Interviewer: The target is an anti-sigma factor antagonist from Thermomonosporaceae.

Target sequence: MGLALHTTRQDGRATIAARGSIDLHSSDELRSRLTELVDAGEREVVVDLTAVDFCDSSGLNVLVRAYKHARAQNATLTVTGAYGRVENVLRTTGLDRFLIGGAAGEGVGT

Starting binder sequence: PREIKEEAKRAAKIAYRKYRRGEISKEEYFYLFLLLAAIYYMVADLGDEVDEEDVRYMRRELERVKRFLFQ

Co-folded model of the target and the binder:
Amino acid sequence: MGLALHTTRQDGRATIAARGSIDLHSSDELRSRLTELVDAGEREVVVDLTAVDFCDSSGLNVLVRAYKHARAQNATLTVTGAYGRVENVLRTTGLDRFLIGGAAGEGVGT
Amino acid sequence: PREIKEEAKRAAKIAYRKYRRGEISKEEYFYLFLLLAAIYYMVADLGDEVDEEDVRYMRRELERVKRFLFQ
């Protein structure tokens, strides 16, 4: 039923912490917020899914397209804190290499 | 990679039909659809960044899903 978003900014990084469900009814809010951050010139955007207990194909679509949009603007978009089925789907399909920077090796944790 | 996208779409339709017939649970259908959608979006939206190893991953998982659906 609900999606709550909280944006914090620190040293050129914008983090959106999502809480609740990302589905057909809530995904547009997430899409709009991510688009605003990238279009405003944020070079590094992080989507924190730690408090997300449900994400369907609509939510996945938003994340994939936001990643592509960020790349087109020479920015980065990554996802952290995914767990359960969402994490499992990302790992199994290989999407983790694009959305979870550390898993793809490009964003080695230094 | 275009072939993988179409196969994922076909598999999703089959999974939906099995769910409607009660042959797989709602939970099983949701997981399969999410997985197939991820494969579809990777090809459709990220295809220019997908390499040969990514294609092998997607092919392997797609075949695994198809074996499950066609048992």

Designer: All structures and binding changes here are computed, and none is confirmed by measurement.

Interviewer: What does isoleucine in place of the binder's Glu53 do?

Designer: Predicted affinity falls. Glu53, on helix 3, only grazes the target's Arg97, yet the variant cannot be placed reliably. That slight contact doesn't explain the loss.

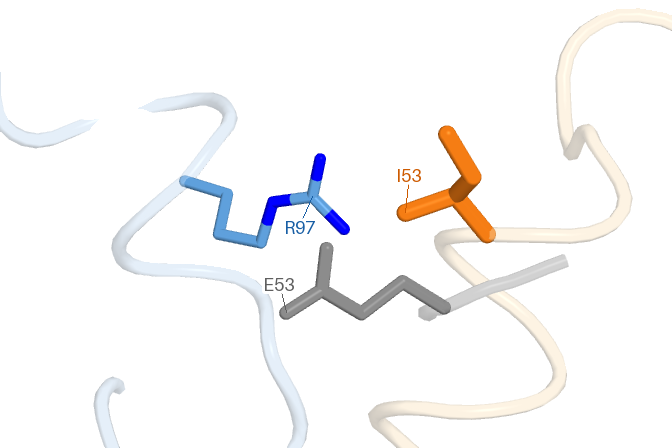
Isoleucine in place of Glu53 near target Arg97, with the old side chain gray, the new orange and target residues blue. These views use one predicted model apiece and draw its polar contacts as dashes; a bond that most other predictions lack is treated as absent in the text.

Interviewer: And alanine in place of Met42, with glutamate in place of Asp45?

Designer: Computed binding holds about level, so the start remains the running best. On helix 2, alanine keeps the target's Leu95 but loses Gly94 and Phe98, while glutamate keeps a salt bridge to Arg65 and adds one to Lys68. The mutations may offset each other.

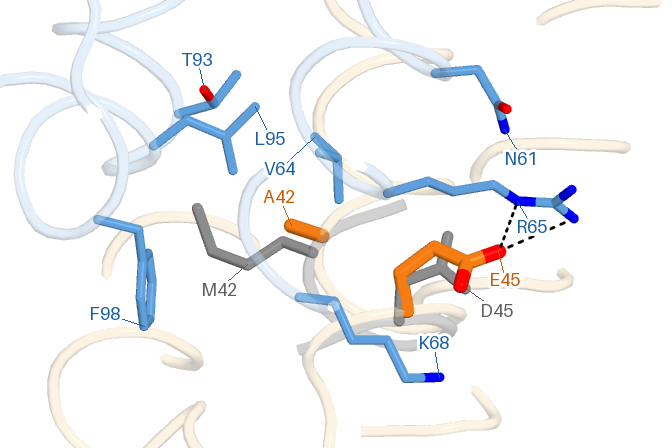
Alanine and glutamate in place of Met42 and Asp45, near target Arg65, Lys68, Leu95 and Phe98.

Interviewer: What about tryptophan in place of Leu46?

Designer: It underperforms badly in silico. Leu46, on helix 2, rests against the target's Val64, Tyr67 and Phe98. Tryptophan leaves no dependable binding arrangement, perhaps because its rings don't fit there.

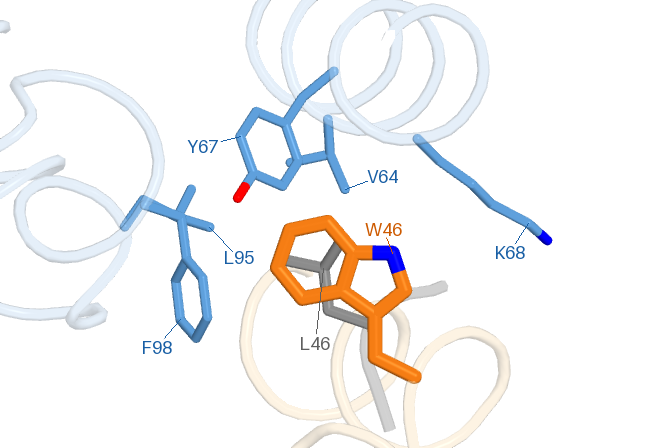
Tryptophan in place of Leu46, near target Val64, Tyr67 and Phe98.

Interviewer: Glutamate in place of Phe30?

Designer: Predicted affinity rises, making this the running best. This helix 2 position trades packing against the target's Phe54 and Asp56 for a salt bridge with Arg85. Reaching Arg85 with a flexible side chain, or shedding the ring, may be what helps.

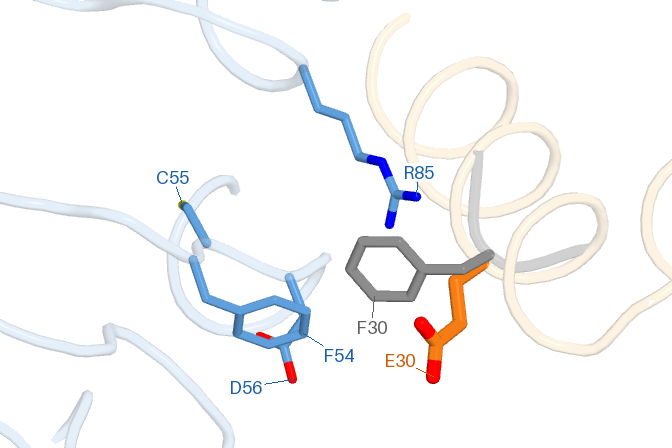
Glutamate in place of Phe30, near target Phe54, Asp56 and Arg85.

Interviewer: How does leucine in place of Tyr41 fare?

Designer: The modelled interaction is about as strong, and tyrosine stays. Both reach the target's Leu60, Asn61 and Val64 from helix 2, so the ring seems dispensable.

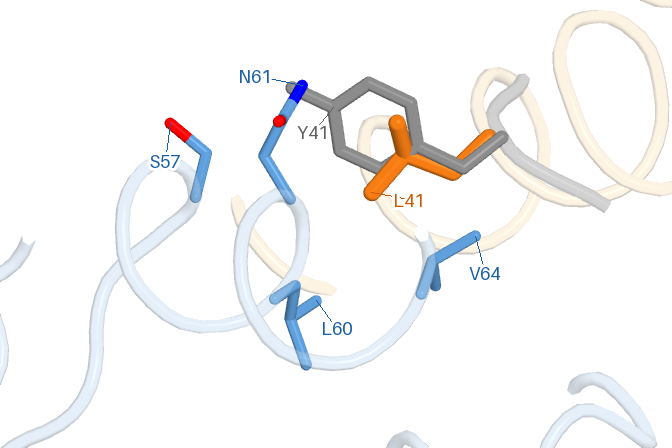
Leucine in place of Tyr41, near target Leu60, Asn61 and Val64.

Interviewer: Histidine in place of Met42?

Designer: Computed binding goes down sharply. Methionine lies against the target's Thr93, Gly94, Leu95 and Phe98, whereas histidine leaves the binder's placement uncertain. A polar, rigid ring probably suits this largely nonpolar patch poorly.

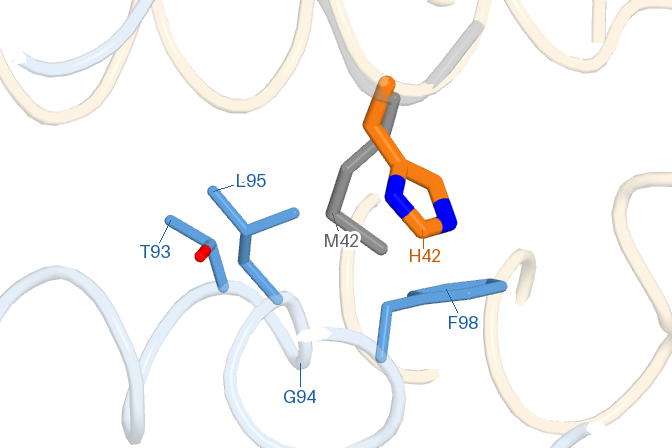
Histidine in place of Met42, overlaid on the earlier pose, near target Thr93, Gly94, Leu95 and Phe98.

Interviewer: And tyrosine in place of Leu46?

Designer: That is expected to reduce affinity greatly. Leucine's packing against the target's Val64, Tyr67, Lys68 and Phe98 gives way to an unreliable complex. As with tryptophan, a large aromatic seems too bulky.

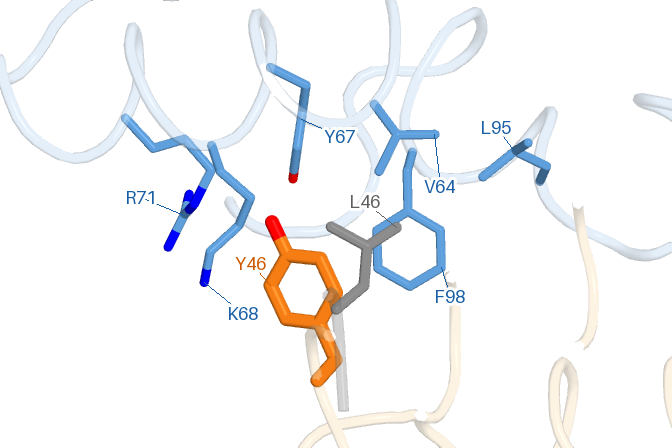
Tyrosine in place of Leu46, overlaid on the earlier pose, near target Val64, Tyr67, Lys68 and Phe98.

Interviewer: What happens with lysine in place of Tyr57?

Designer: The modelled interaction gets stronger, and lysine carries forward. Tyrosine, on helix 3, presses against the target's Thr92, Thr93 and Gly94; lysine only brushes these and Arg91. Lighter contact doesn't readily explain the gain.

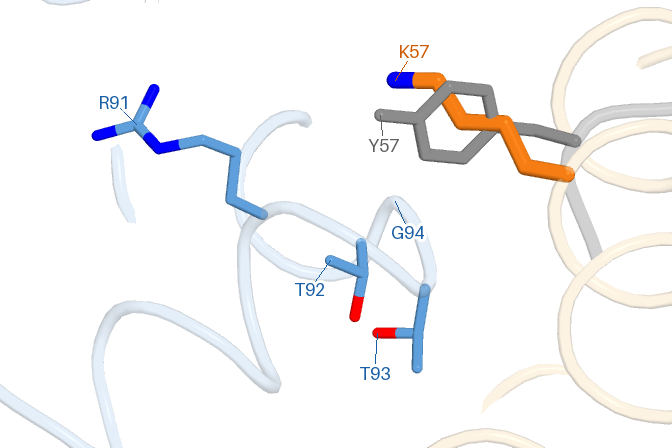
Lysine in place of Tyr57, near target Arg91, Thr92, Thr93 and Gly94.

Interviewer: Arginine in place of Ala44?

Designer: It outperforms the running best in silico and is kept. Alanine makes no lasting contact from helix 2, while arginine hydrogen-bonds to the target's Asn61. The binder's Asp45 and Val50 also gain packing against the target's Arg65 and Phe98, respectively. These gains may outweigh placing a positive charge near Arg65.

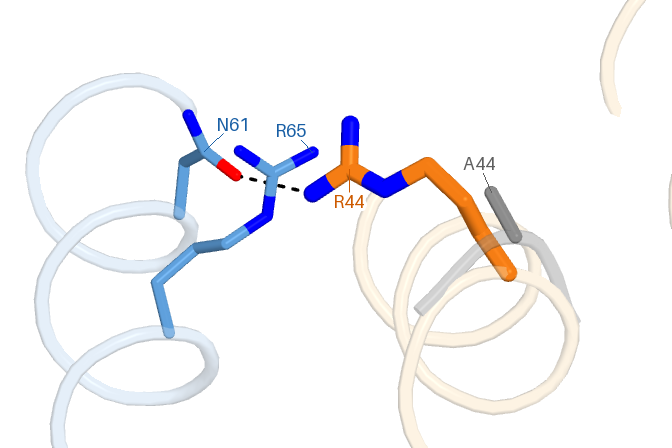
Arginine in place of Ala44, near target Asn61 and Arg65.

Interviewer: What about phenylalanine in place of Tyr41?

Designer: Predicted affinity hardly moves, so tyrosine remains. The hydrogen bond to the target's Ser57 backbone goes, but the ring touches Ser57 and still covers Leu60, Asn61 and Val64. As with leucine, packing appears sufficient.

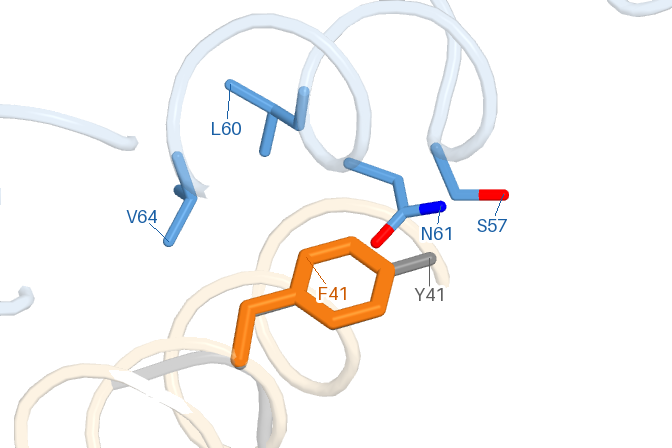
Phenylalanine in place of Tyr41, near target Ser57, Leu60, Asn61 and Val64.

Interviewer: Methionine in place of Ile39?

Designer: Computed binding is essentially unchanged, and the mutation is dropped. Either nonpolar side chain meets the target's Thr93 from helix 2, suggesting some freedom of shape.

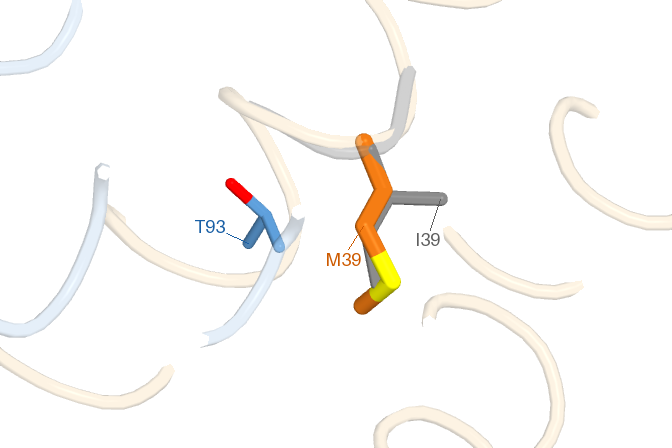
Methionine in place of Ile39, near target Thr93.

Interviewer: And methionine in place of Glu30?

Designer: It performs about equally in silico, so glutamate stays. Packing against the target's Phe54 and Arg85 replaces the salt bridge. The earlier gain over phenylalanine therefore seems not to require a negative charge.

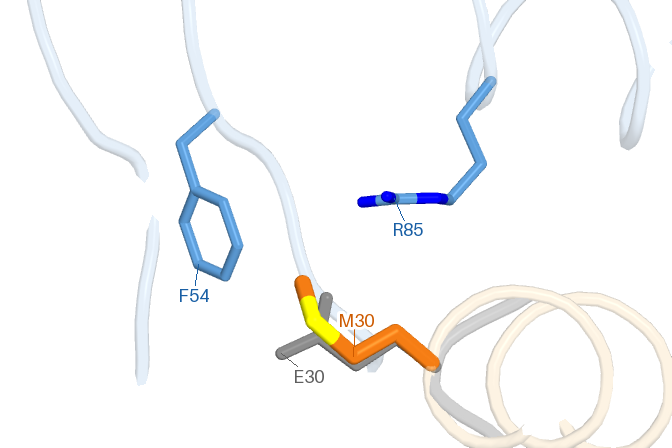
Methionine in place of Glu30, near target Phe54 and Arg85.

Interviewer: This round puts leucine in place of Ala11 and aspartate in place of Phe33. What follows?

Designer: Computed binding goes up, and both join the running best. Position 11, on helix 1, has no steady target contact either way. On helix 2, aspartate only skims the target's Ser57, where phenylalanine packs. The contacts don't explain the improvement, and neither mutation can be credited alone.

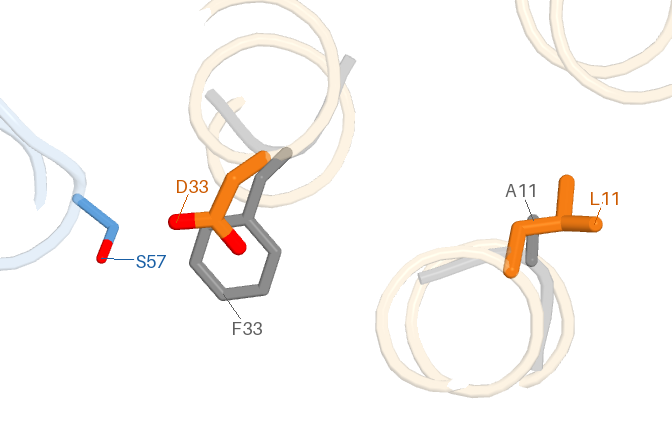
Leucine and aspartate in place of Ala11 and Phe33, with target Ser57.

Interviewer: Tryptophan in place of Tyr31?

Designer: Affinity is expected to stay much the same, and tyrosine is retained. This helix 2 position shifts its packing from the target's Val89 to Arg85, while the binder's Leu35 moves from Thr93 to Val89, plausibly an even exchange.

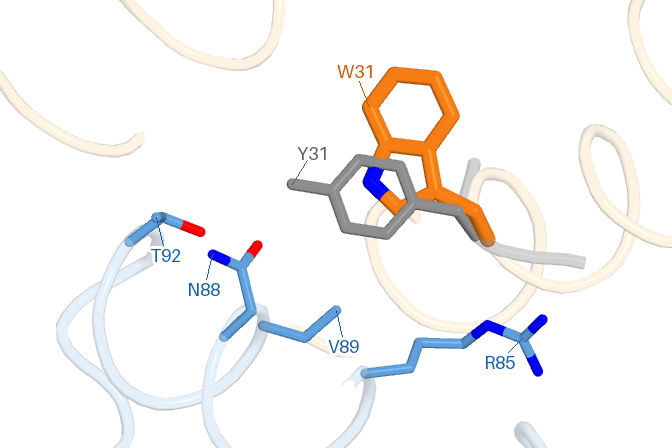
Tryptophan in place of Tyr31, near target Arg85 and Val89.

Interviewer: How about tyrosine in place of Leu35, with histidine in place of Glu61?

Designer: The modelled interaction gets weaker, so neither is kept. On helix 2, tyrosine retains the target's Thr93 and adds Val89. On helix 3, histidine swaps packing against Thr92 for a hydrogen bond to its backbone. Elsewhere, the binder's Asp45 loses packing against the target's Arg65, and Glu49 its backbone hydrogen bond with Arg97. Those losses may matter, but the mutations' effects can't be separated.

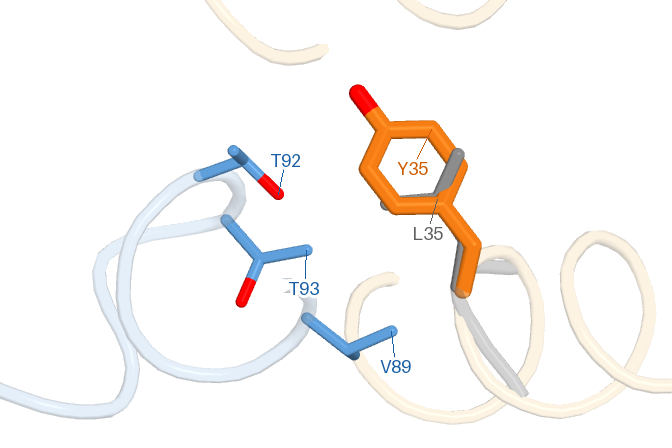
Tyrosine in place of Leu35, near target Val89, Thr92 and Thr93.

Interviewer: Valine in place of Glu49?

Designer: Predicted affinity stays about level, and glutamate remains. Valine, on helix 2, touches the target's Arg71 and Phe98 but gives up the Arg71 salt bridge and the bond with Arg97. The binder's Asp48 pairs with Arg71 instead, possibly compensating.

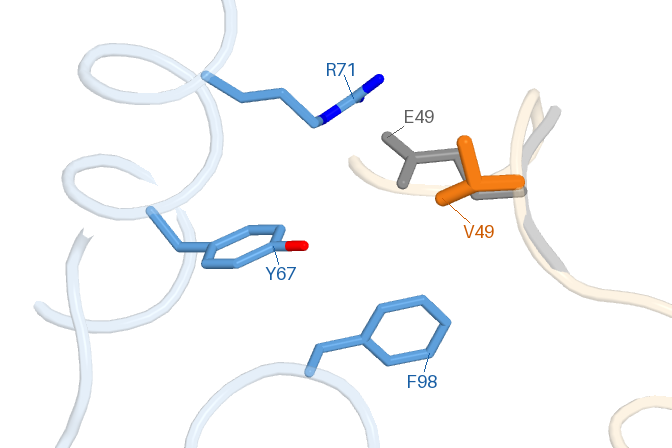
Valine in place of Glu49, near target Tyr67, Arg71 and Phe98.

Interviewer: And tyrosine in place of Asp45?

Designer: Computed binding changes little, so aspartate stays. Tyrosine preserves packing against the target's Val64 and Arg65 and the backbone hydrogen bond with Lys68. The Arg65 salt bridge goes, and the binder's Arg44 loses both its bond to Asn61 and its like-charge proximity to Arg65. These effects may cancel.

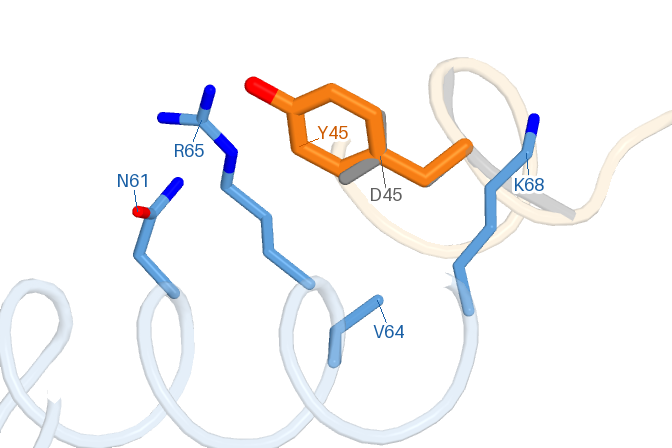
Tyrosine in place of Asp45, near target Asn61, Val64, Arg65 and Lys68.

Interviewer: Which design is best overall?

Designer: The one carrying Leu11, Glu30, Asp33, Arg44 and Lys57. It far outperforms the start in silico, with a confidently predicted interface.

Its sequence: PREIKEEAKRLAKIAYRKYRRGEISKEEYEYLDLLLAAIYYMVRDLGDEVDEEDVRKMRRELERVKRFLFQ

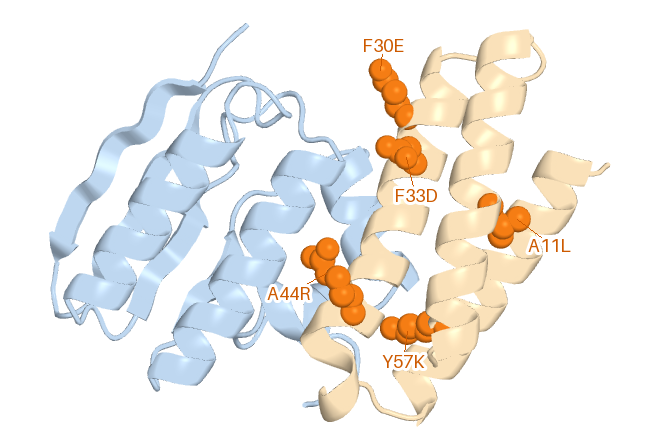
The whole final complex, with the target pale blue, the binder pale orange and side chains that differ from the start as orange spheres.

Interviewer: What does this target want from a binder?

Designer: The predictions favor a nonpolar face on helix 2. The binder's Leu34 covers the target's Leu60, Val86 and Val89, while Leu35, Ala38 and Ile39 gather around its Thr93. Met42 and Leu46 meet the target's patch around Phe98. Position 41 accepts tyrosine, phenylalanine or leucine.

Around that core, they favor glutamate or methionine at 30, reaching the target's Arg85, arginine at 44, reaching Asn61, and lysine over tyrosine at 57. Leu11 and Asp33 are supported only as a pair. Acidic binder residues at 45, 49, 51 and 54 pair with the target's Arg65, Arg71 and Arg97, although the charge at either 45 or 49 appears replaceable.

Above all, the predictions disfavor large aromatics at 46 and histidine at 42. They also count against isoleucine at 53, and tyrosine at 35 combined with histidine at 61.